# Fitting a minibinder to a Rhodococcus nitroreductase

An arginine sits on a loop of the nitroreductase from *Rhodococcus wratislaviensis*, with a second arginine right beside it. This positively charged pair marks the site targeted here by a 72-residue helical minibinder. Every structure and binding effect below was computed, and none was measured.

Target sequence: MVSKYSASPLESVRDHVARYESSDGADGYERRGFQCIILTHIGRRSGLLRKSPLMKVVLEGQYILVASFAGQEHNPLWVDNVLTNSFVQIQDQDEIISTSARLTNGCERESAWRAAVAAYPPYAEYQRRTSREFPLFTCQPRPGEHRGR

Starting binder: MKKMTKEELKKYVKQLARSGNPIYLVEAVDSFDYDQLKNAEKHLEEILNSGEAGGYKEQYKIALEKVRERLK

Predicted complex (target, then binder):
Amino acid sequence: MVSKYSASPLESVRDHVARYESSDGADGYERRGFQCIILTHIGRRSGLLRKSPLMKVVLEGQYILVASFAGQEHNPLWVDNVLTNSFVQIQDQDEIISTSARLTNGCERESAWRAAVAAYPPYAEYQRRTSREFPLFTCQPRPGEHRGR
Amino acid sequence: MKKMTKEELKKYVKQLARSGNPIYLVEAVDSFDYDQLKNAEKHLEEILNSGEAGGYKEQYKIALEKVRERLK
């Protein structure tokens, strides 16, 4: 049974996803000199597929998902989805990779955070806007699921 | 480049700010001319003062900081 996609109600997010997907990242991969990926995740209540553009962060060959939400006091909604169902897909340009997302802690989180700030320096500023420690997930490839173009 | 009215600019700023990542609005601000920056500053201040920002308050604040930085 294939989960149904539910597009974001937010026009800028919807547009970014649509342009990124239809062009294999040629439109939407780079923004202000930084790279983006598309995260596909499962809505914890609805079971519908959701898609979220995120800044591309890679540490030792694994994608890092950063839940900054610009330093708001609450996590973005995709965090609860991923905590409920760790199966996520990541589109990086023309590559789609099925992964299992795992929340980092301790030294692993600190390394992931350093990689995040190196990839997208504004994260450090967003962190200063809140006492909330941003959740950081590492994404481990799942066996047998990889779509190249 | 097509010239936006003051009302079109306000709608554009709101659309871009309502996201999980301020990069969309900040990117647009990079391309604003002086009149657009002055209008955006006014719109962002109104949105923040009125409580209209809702759950996107920090995105609006970040954009306003960038607009003010460009104006100085």

In the starting model, the binder's second helix lay against those arginines, Arg31 and Arg32. Its first helix reached the target's Glu11, while its fourth faced Ala70, Gln72 and Arg129. Each variant was built on the running best and compared with it. Mutations always refer to the binder.

## 1. K57E

Introducing K57E was predicted to lower binding sharply. Lys57, on the fourth helix, had only grazed the target's Gln72, yet with glutamate there the binder had no reliable placement. The charge reversal may have mattered, but so faint a contact does not explain the loss.

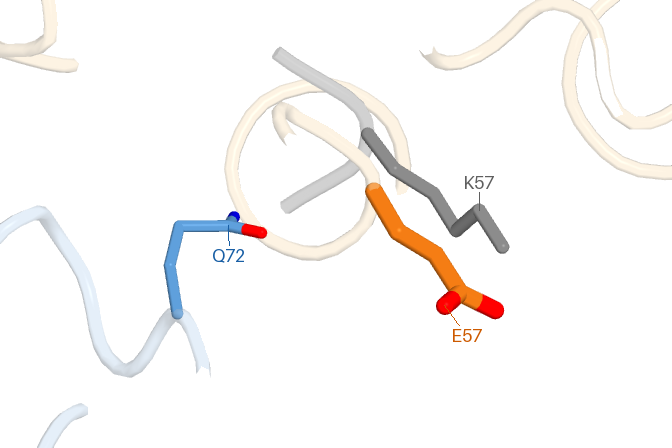
K57E beside the target's Gln72, with the old side chain in gray, the new one in orange and target residues in blue. Here and below, any dashes link polar atoms that lie close in one sampled model; the text counts only contacts that most of the models share.

## 2. I23V, K57L and E58P

These mutations yielded a binder expected to grip far less firmly. Ile23 had nestled against the target's Arg31, Arg32, Met55 and Tyr120, and Glu58 had formed a salt bridge with Arg129. No convincing complex emerged. Valine shortens the packing side chain and proline can disrupt a helix, but neither effect could be separated from the replacement of Lys57.

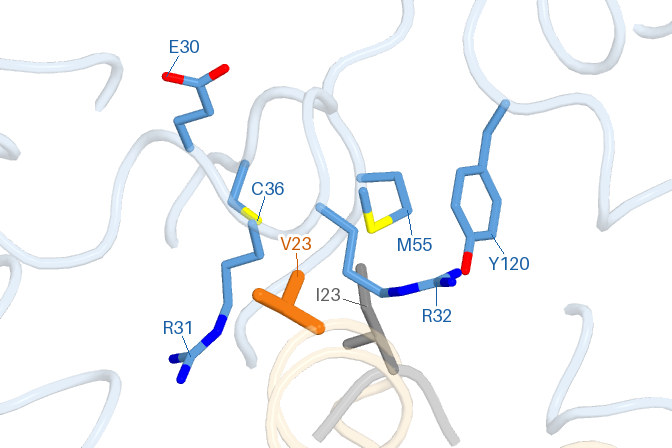
I23V, overlaid on the earlier design's pose, among target residues including Arg31, Arg32, Met55 and Tyr120.

## 3. Q15D

Q15D was predicted to preserve affinity. Gln15, on the first helix, had hydrogen-bonded to the target's Glu11. Aspartate bonded to the backbone of Glu11 and Ser12 and to the serine side chain, a natural fit for a short hydrogen-bond acceptor. The extra bonds brought no clear gain, and the starting design stayed in place.

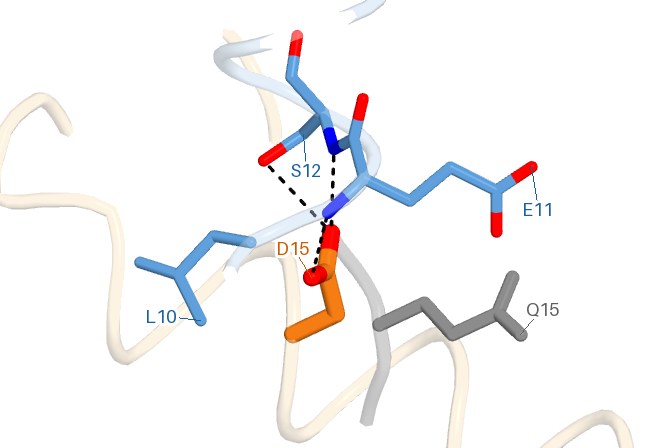
Q15D with the target's Leu10, Glu11 and Ser12.

## 4. K61E

Introducing K61E greatly lowered predicted binding. Lys61 had sat at the fringe of the target's Arg129, where an acid might seem the better partner. Instead, the variant could not be docked with confidence, a result the contacts leave unexplained.

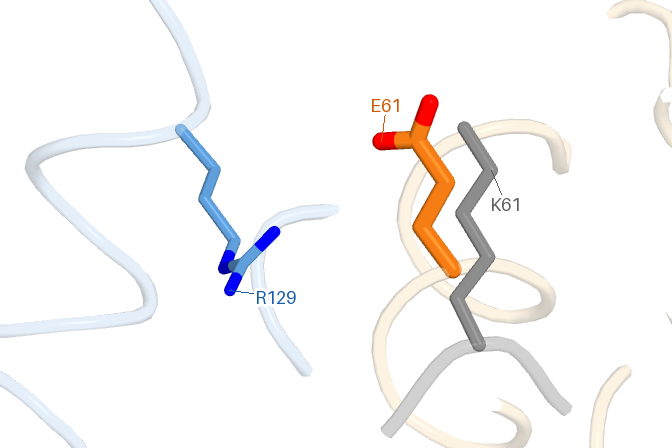
K61E near the target's Arg129.

## 5. R18F, V26M and E27R

This trio yielded a much weaker predicted grip. Arg18 had brushed the target's Leu10 and Ser12, Val26 had rested on Arg32, and Glu27 had paired with Arg31. The variant had no dependable pose. Putting a positive charge opposite the target's arginines is a plausible cause, though it was not tested alone.

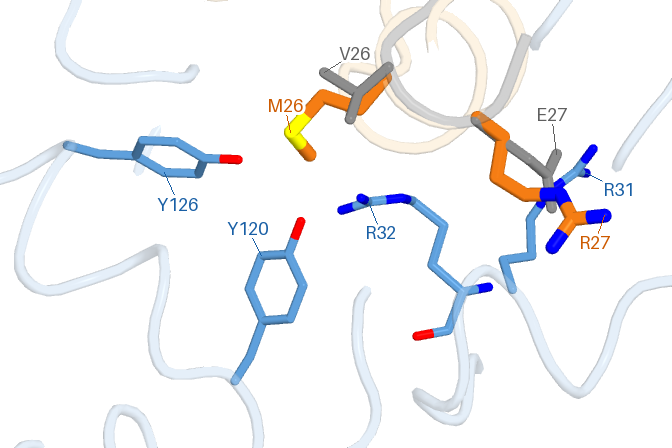
E27R and V26M, overlaid on the earlier design's pose, near the target's Arg31, Arg32, Tyr120 and Tyr126.

## 6. Q15D, L16R and Q59L

Together, these mutations were predicted to enhance affinity greatly, and the variant became the running best. Asp15 again bonded to the target's Glu11 and Ser12. Where Leu16 had scarcely reached Ser12, arginine packed against it and formed a salt bridge with Glu11. On the fourth helix, Leu59 kept the glutamine's contact with Ala70 but gave up its hydrogen bond to Gln72, which bonded instead to the backbone of binder residues 57 and 58.

Since Q15D alone had been neutral, the gain probably required L16R, Q59L or both, perhaps in cooperation with the aspartate.

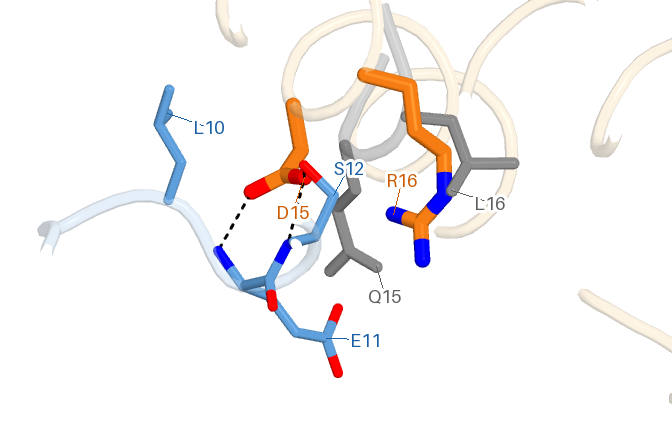
Q15D and L16R facing the target's Leu10, Glu11 and Ser12.

## 7. G20A, D30Y and I62T

Introducing this set cut predicted binding severely and left the pose uncertain. Gly20 had lain in a loop just touching the target's Phe69 and Ala70, Asp30 had paired with Arg32, and Ile62 had leaned on Tyr126 and Arg129. Crowding at the loop, the missing charge or reduced hydrophobic packing could each have contributed.

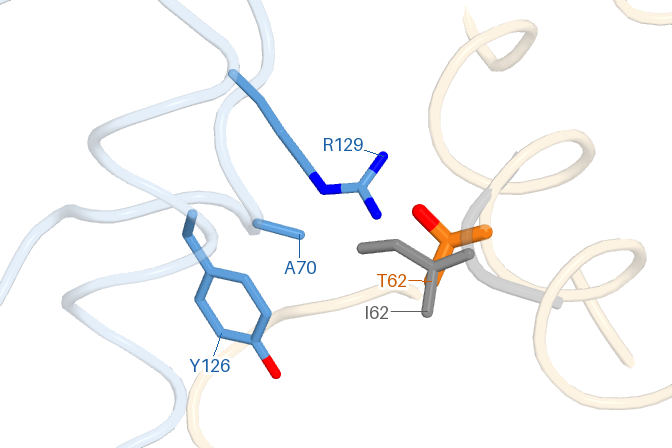
I62T, overlaid on the earlier design's pose, with the target's Ala70, Tyr126 and Arg129.

## 8. I23R

I23R yielded a binder modelled to grip less firmly. Isoleucine had packed against the target's Arg31, Arg32 and Tyr120. Arginine still reached Arg31 and Tyr120 and also touched Met55, but it lost Arg32 and brought its charge close to that of Arg31. This patch appears to suit a nonpolar side chain better than a positive one.

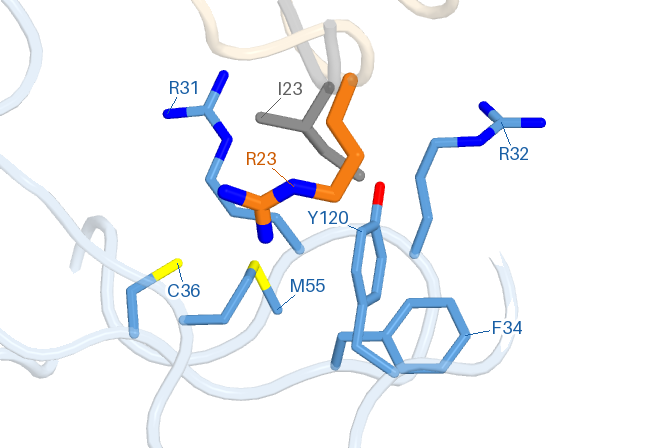
I23R among target residues including Arg31, Arg32, Phe34, Met55 and Tyr120.

## 9. R18Q

R18Q was predicted to leave affinity about the same and was not kept. Arginine and glutamine both lay against the target's Leu10. That contact probably uses the carbon stem they share, making the charge unnecessary.

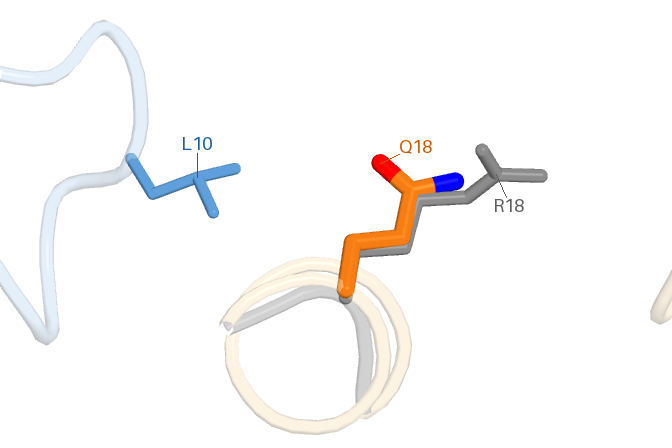
R18Q against the target's Leu10.

## 10. L59N

Introducing L59N lowered predicted binding. Leucine had rested on the target's Ala70, and asparagine traded that contact for a hydrogen bond to Gln72. Nonpolar packing seems to be worth more here than the bond, which suggests that Q59L contributed to the gain in variant 6.

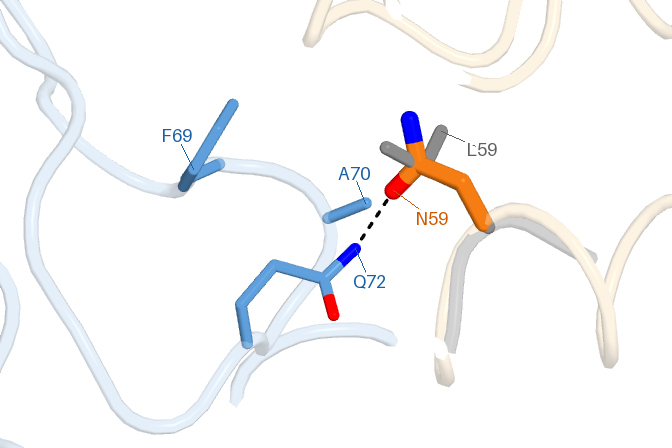
L59N with the target's Phe69, Ala70 and Gln72.

## 11. E58K, L59F and E65V

These mutations yielded a weaker computed grip. Glu58 and Glu65 had both formed salt bridges with the target's Arg129. Lys58 paired with Glu73 instead and hydrogen-bonded to the backbone of Gly71 and Arg129, while Val65 made no lasting contact. Phe59 spread beyond Ala70 onto Phe69 and Gln72. Leaving Arg129 without either acidic partner may have outweighed the new contacts, although the bulkier ring could also have been responsible.

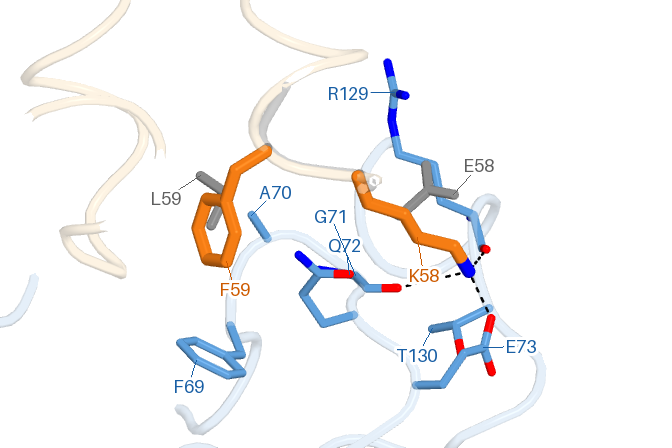
E58K and L59F with target residues including Phe69, Ala70, Gln72, Glu73 and Arg129.

## 12. Y24F, E27D and L59V

This combination was predicted to reduce affinity. Without the tyrosine hydroxyl, position 24 lost its hydrogen bond to the target's His16. The ring stayed on His16 and Arg31 but exchanged Ser12 for Pro53. Asp27 kept the salt bridge to Arg31, and Val59 still touched Ala70. The lost hydrogen bond is the most visible suspect, but the shorter side chains may have fitted less well too.

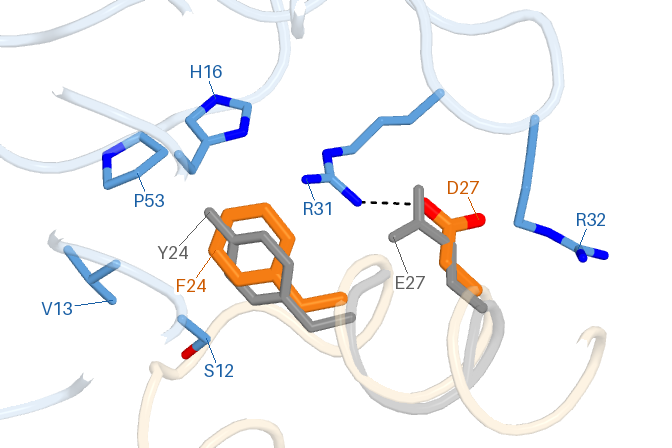
Y24F and E27D with target residues including Ser12, His16, Arg31, Arg32 and Pro53.

## 13. D30E

Introducing D30E left predicted binding intact, and the running best was unchanged. Both acids formed a salt bridge with the target's Arg32, whose long, flexible side chain can presumably accommodate either length.

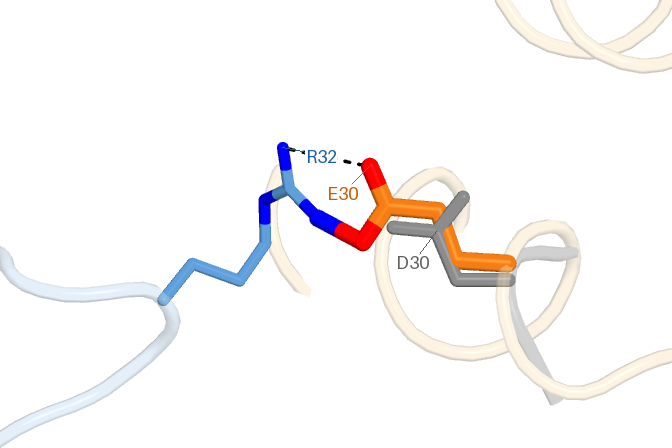
D30E opposite the target's Arg32.

## 14. N21S, E27Q and D30N

These mutations yielded a binder expected to grip far less firmly, with no trustworthy pose. Asn21 had only skimmed the target's Pro53 and Met55, whereas Glu27 and Asp30 had paired with Arg31 and Arg32. Amides keep roughly the shape of those acids but lack their charge. Lost charge pairing is therefore the likeliest explanation, though N21S cannot be excluded.

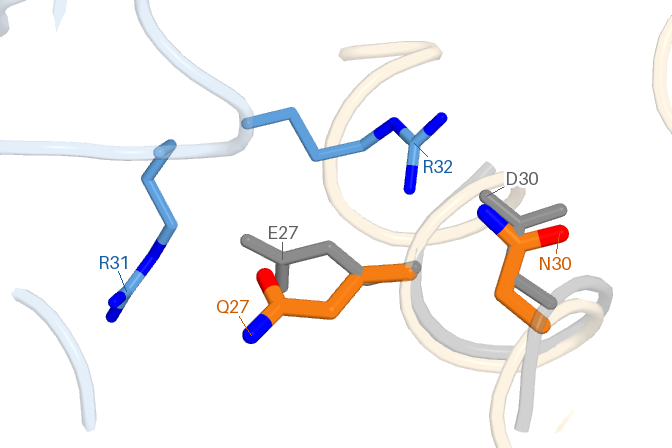
E27Q and D30N with the target's Arg31 and Arg32.

## 15. E58T

E58T was predicted to enhance affinity and was carried forward as the running best. Threonine gave up the glutamate's salt bridge to the target's Arg129 and its contact with Gly71, but kept the packing and backbone hydrogen bond to Gln72.

Nearby, the binder's Gly55 gained a backbone bond to Gln72 as Lys57 lost one, Tyr56 reached His74, and Leu59 moved off Ala70. The smaller residue may have let this region settle more comfortably against the target's loop. Unlike variant 11, this one still had Glu65 to pair with Arg129.

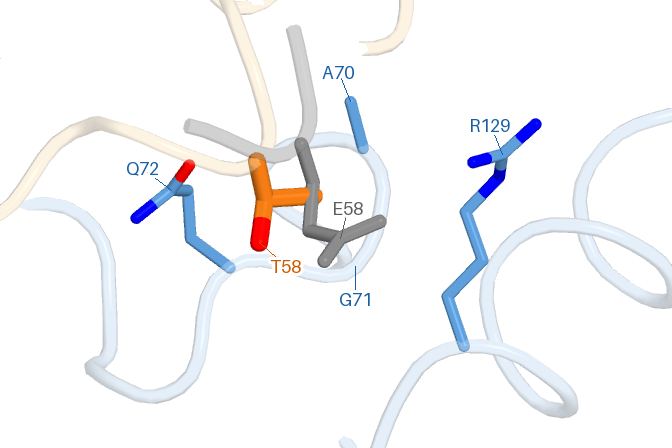
E58T with the target's Ala70, Gly71, Gln72 and Arg129.

## 16. P22A, I23L and K61E

Introducing these mutations lowered predicted binding substantially. Pro22 had touched the target's Ala70 and Tyr126, while alanine kept only Tyr126. Leu23 retained the isoleucine's partners and added Arg31. Glu61 hardly reached Arg129, where lysine had made no steady contact. Elsewhere, the binder's Arg16 lost its salt bridge, and Gly55 and Tyr56 lost their new contacts. K61E had been damaging alone in variant 4, so the other two mutations need not have been at fault.

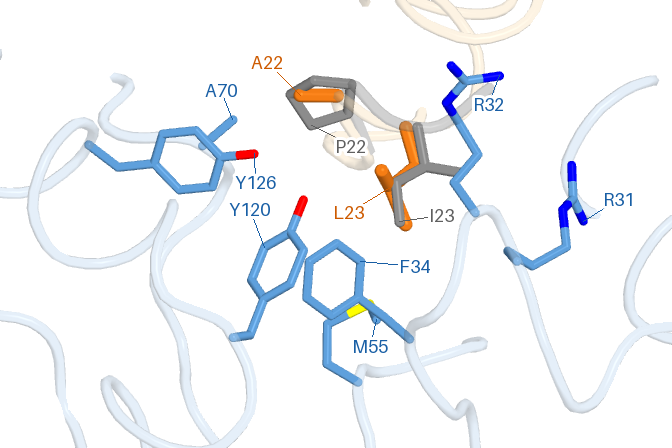
I23L and P22A with target residues including Arg31, Arg32, Phe34, Met55, Ala70, Tyr120 and Tyr126.

## 17. D15V, N21R and Y24I

This set yielded a far weaker modelled grip and no well-defined complex. Asp15 had bonded to the target's Glu11 and Ser12, and Tyr24 had bonded to His16 while packing on Ser12, Val13 and Arg31. Valine and isoleucine cannot make those side-chain hydrogen bonds. Arginine also added bulk and charge where Asn21 had just brushed Met55, so the cause remains unresolved.

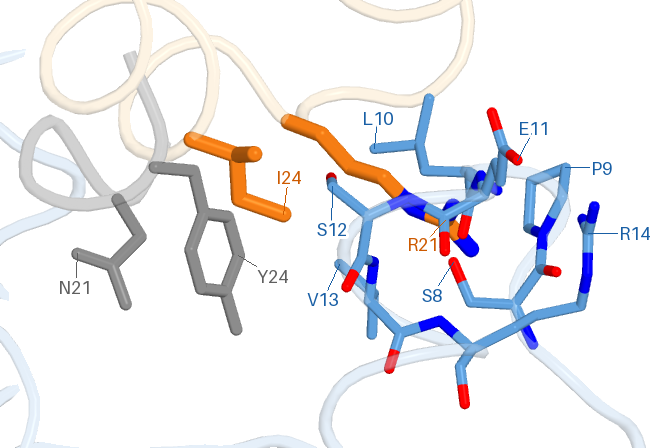
Y24I and N21R, overlaid on the earlier design's pose, with the target's stretch from Ser8 to Arg14.

## 18. V26H

V26H was predicted to preserve affinity and was not adopted. Val26 had been only lightly in contact with the target's Arg32, and histidine packed against it more fully. Meanwhile, the binder's Pro22 left Ala70 and took over the Tyr120 contact from Ile23, shifts that apparently balanced out.

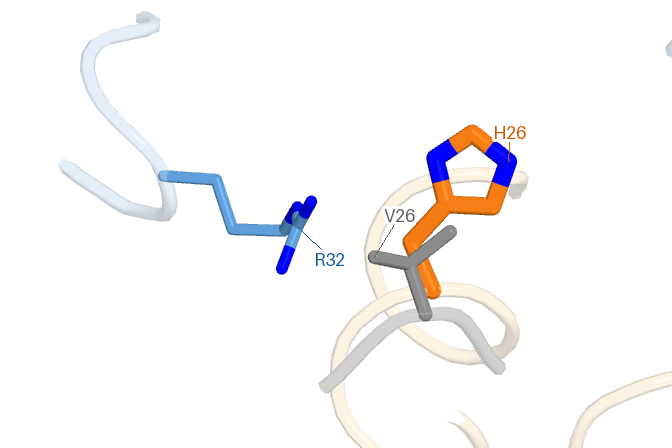
V26H beside the target's Arg32.

## What this target wants from a binder

The best design was variant 15, carrying Q15D, L16R, E58T and Q59L. It had a confidently modelled interface and was predicted to bind far better than the start.

Final binder: MKKMTKEELKKYVKDRARSGNPIYLVEAVDSFDYDQLKNAEKHLEEILNSGEAGGYKTLYKIALEKVRERLK

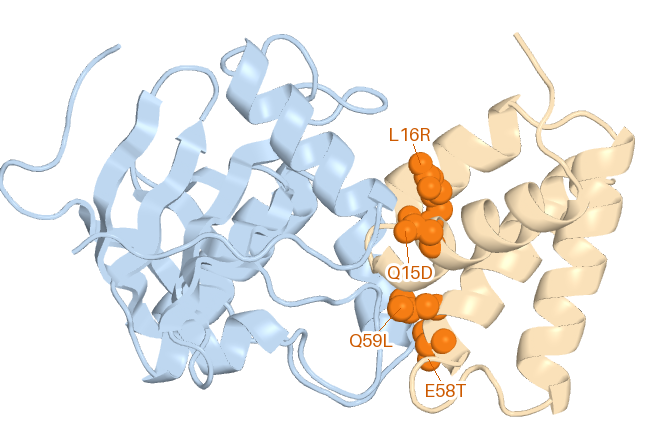
The final complex, with the target in pale blue, the binder in pale orange and the side chains that differ from the start as orange spheres.

On the binder's second helix, the predictions favor acids at 27 and 30, facing the target's Arg31 and Arg32, with either aspartate or glutamate serving at 30. They also favor a nonpolar residue at 23, against Phe34, Met55 and Tyr120, and tyrosine at 24 to bond with His16. On the first helix, the preferred design met the target's Glu11 and Ser12 with Asp15 and Arg16, although the arginine was never tested alone. Positions 18 and 26 tolerated glutamine and histidine, respectively.

On the fourth helix, the predictions favor a small threonine at 58 and leucine at 59, with the backbone bonding to the target's Gln72. The best design also kept Ile62 and Glu65 against Arg129, though support for these came only from combined mutations.

The modelled results argue against positive charge facing the arginine pair, neutralizing both of its acidic partners, asparagine at 59, and glutamate in place of the binder's Lys57 or Lys61. Those lysines hardly touched the target, so a residue with few contacts should not be assumed free to change.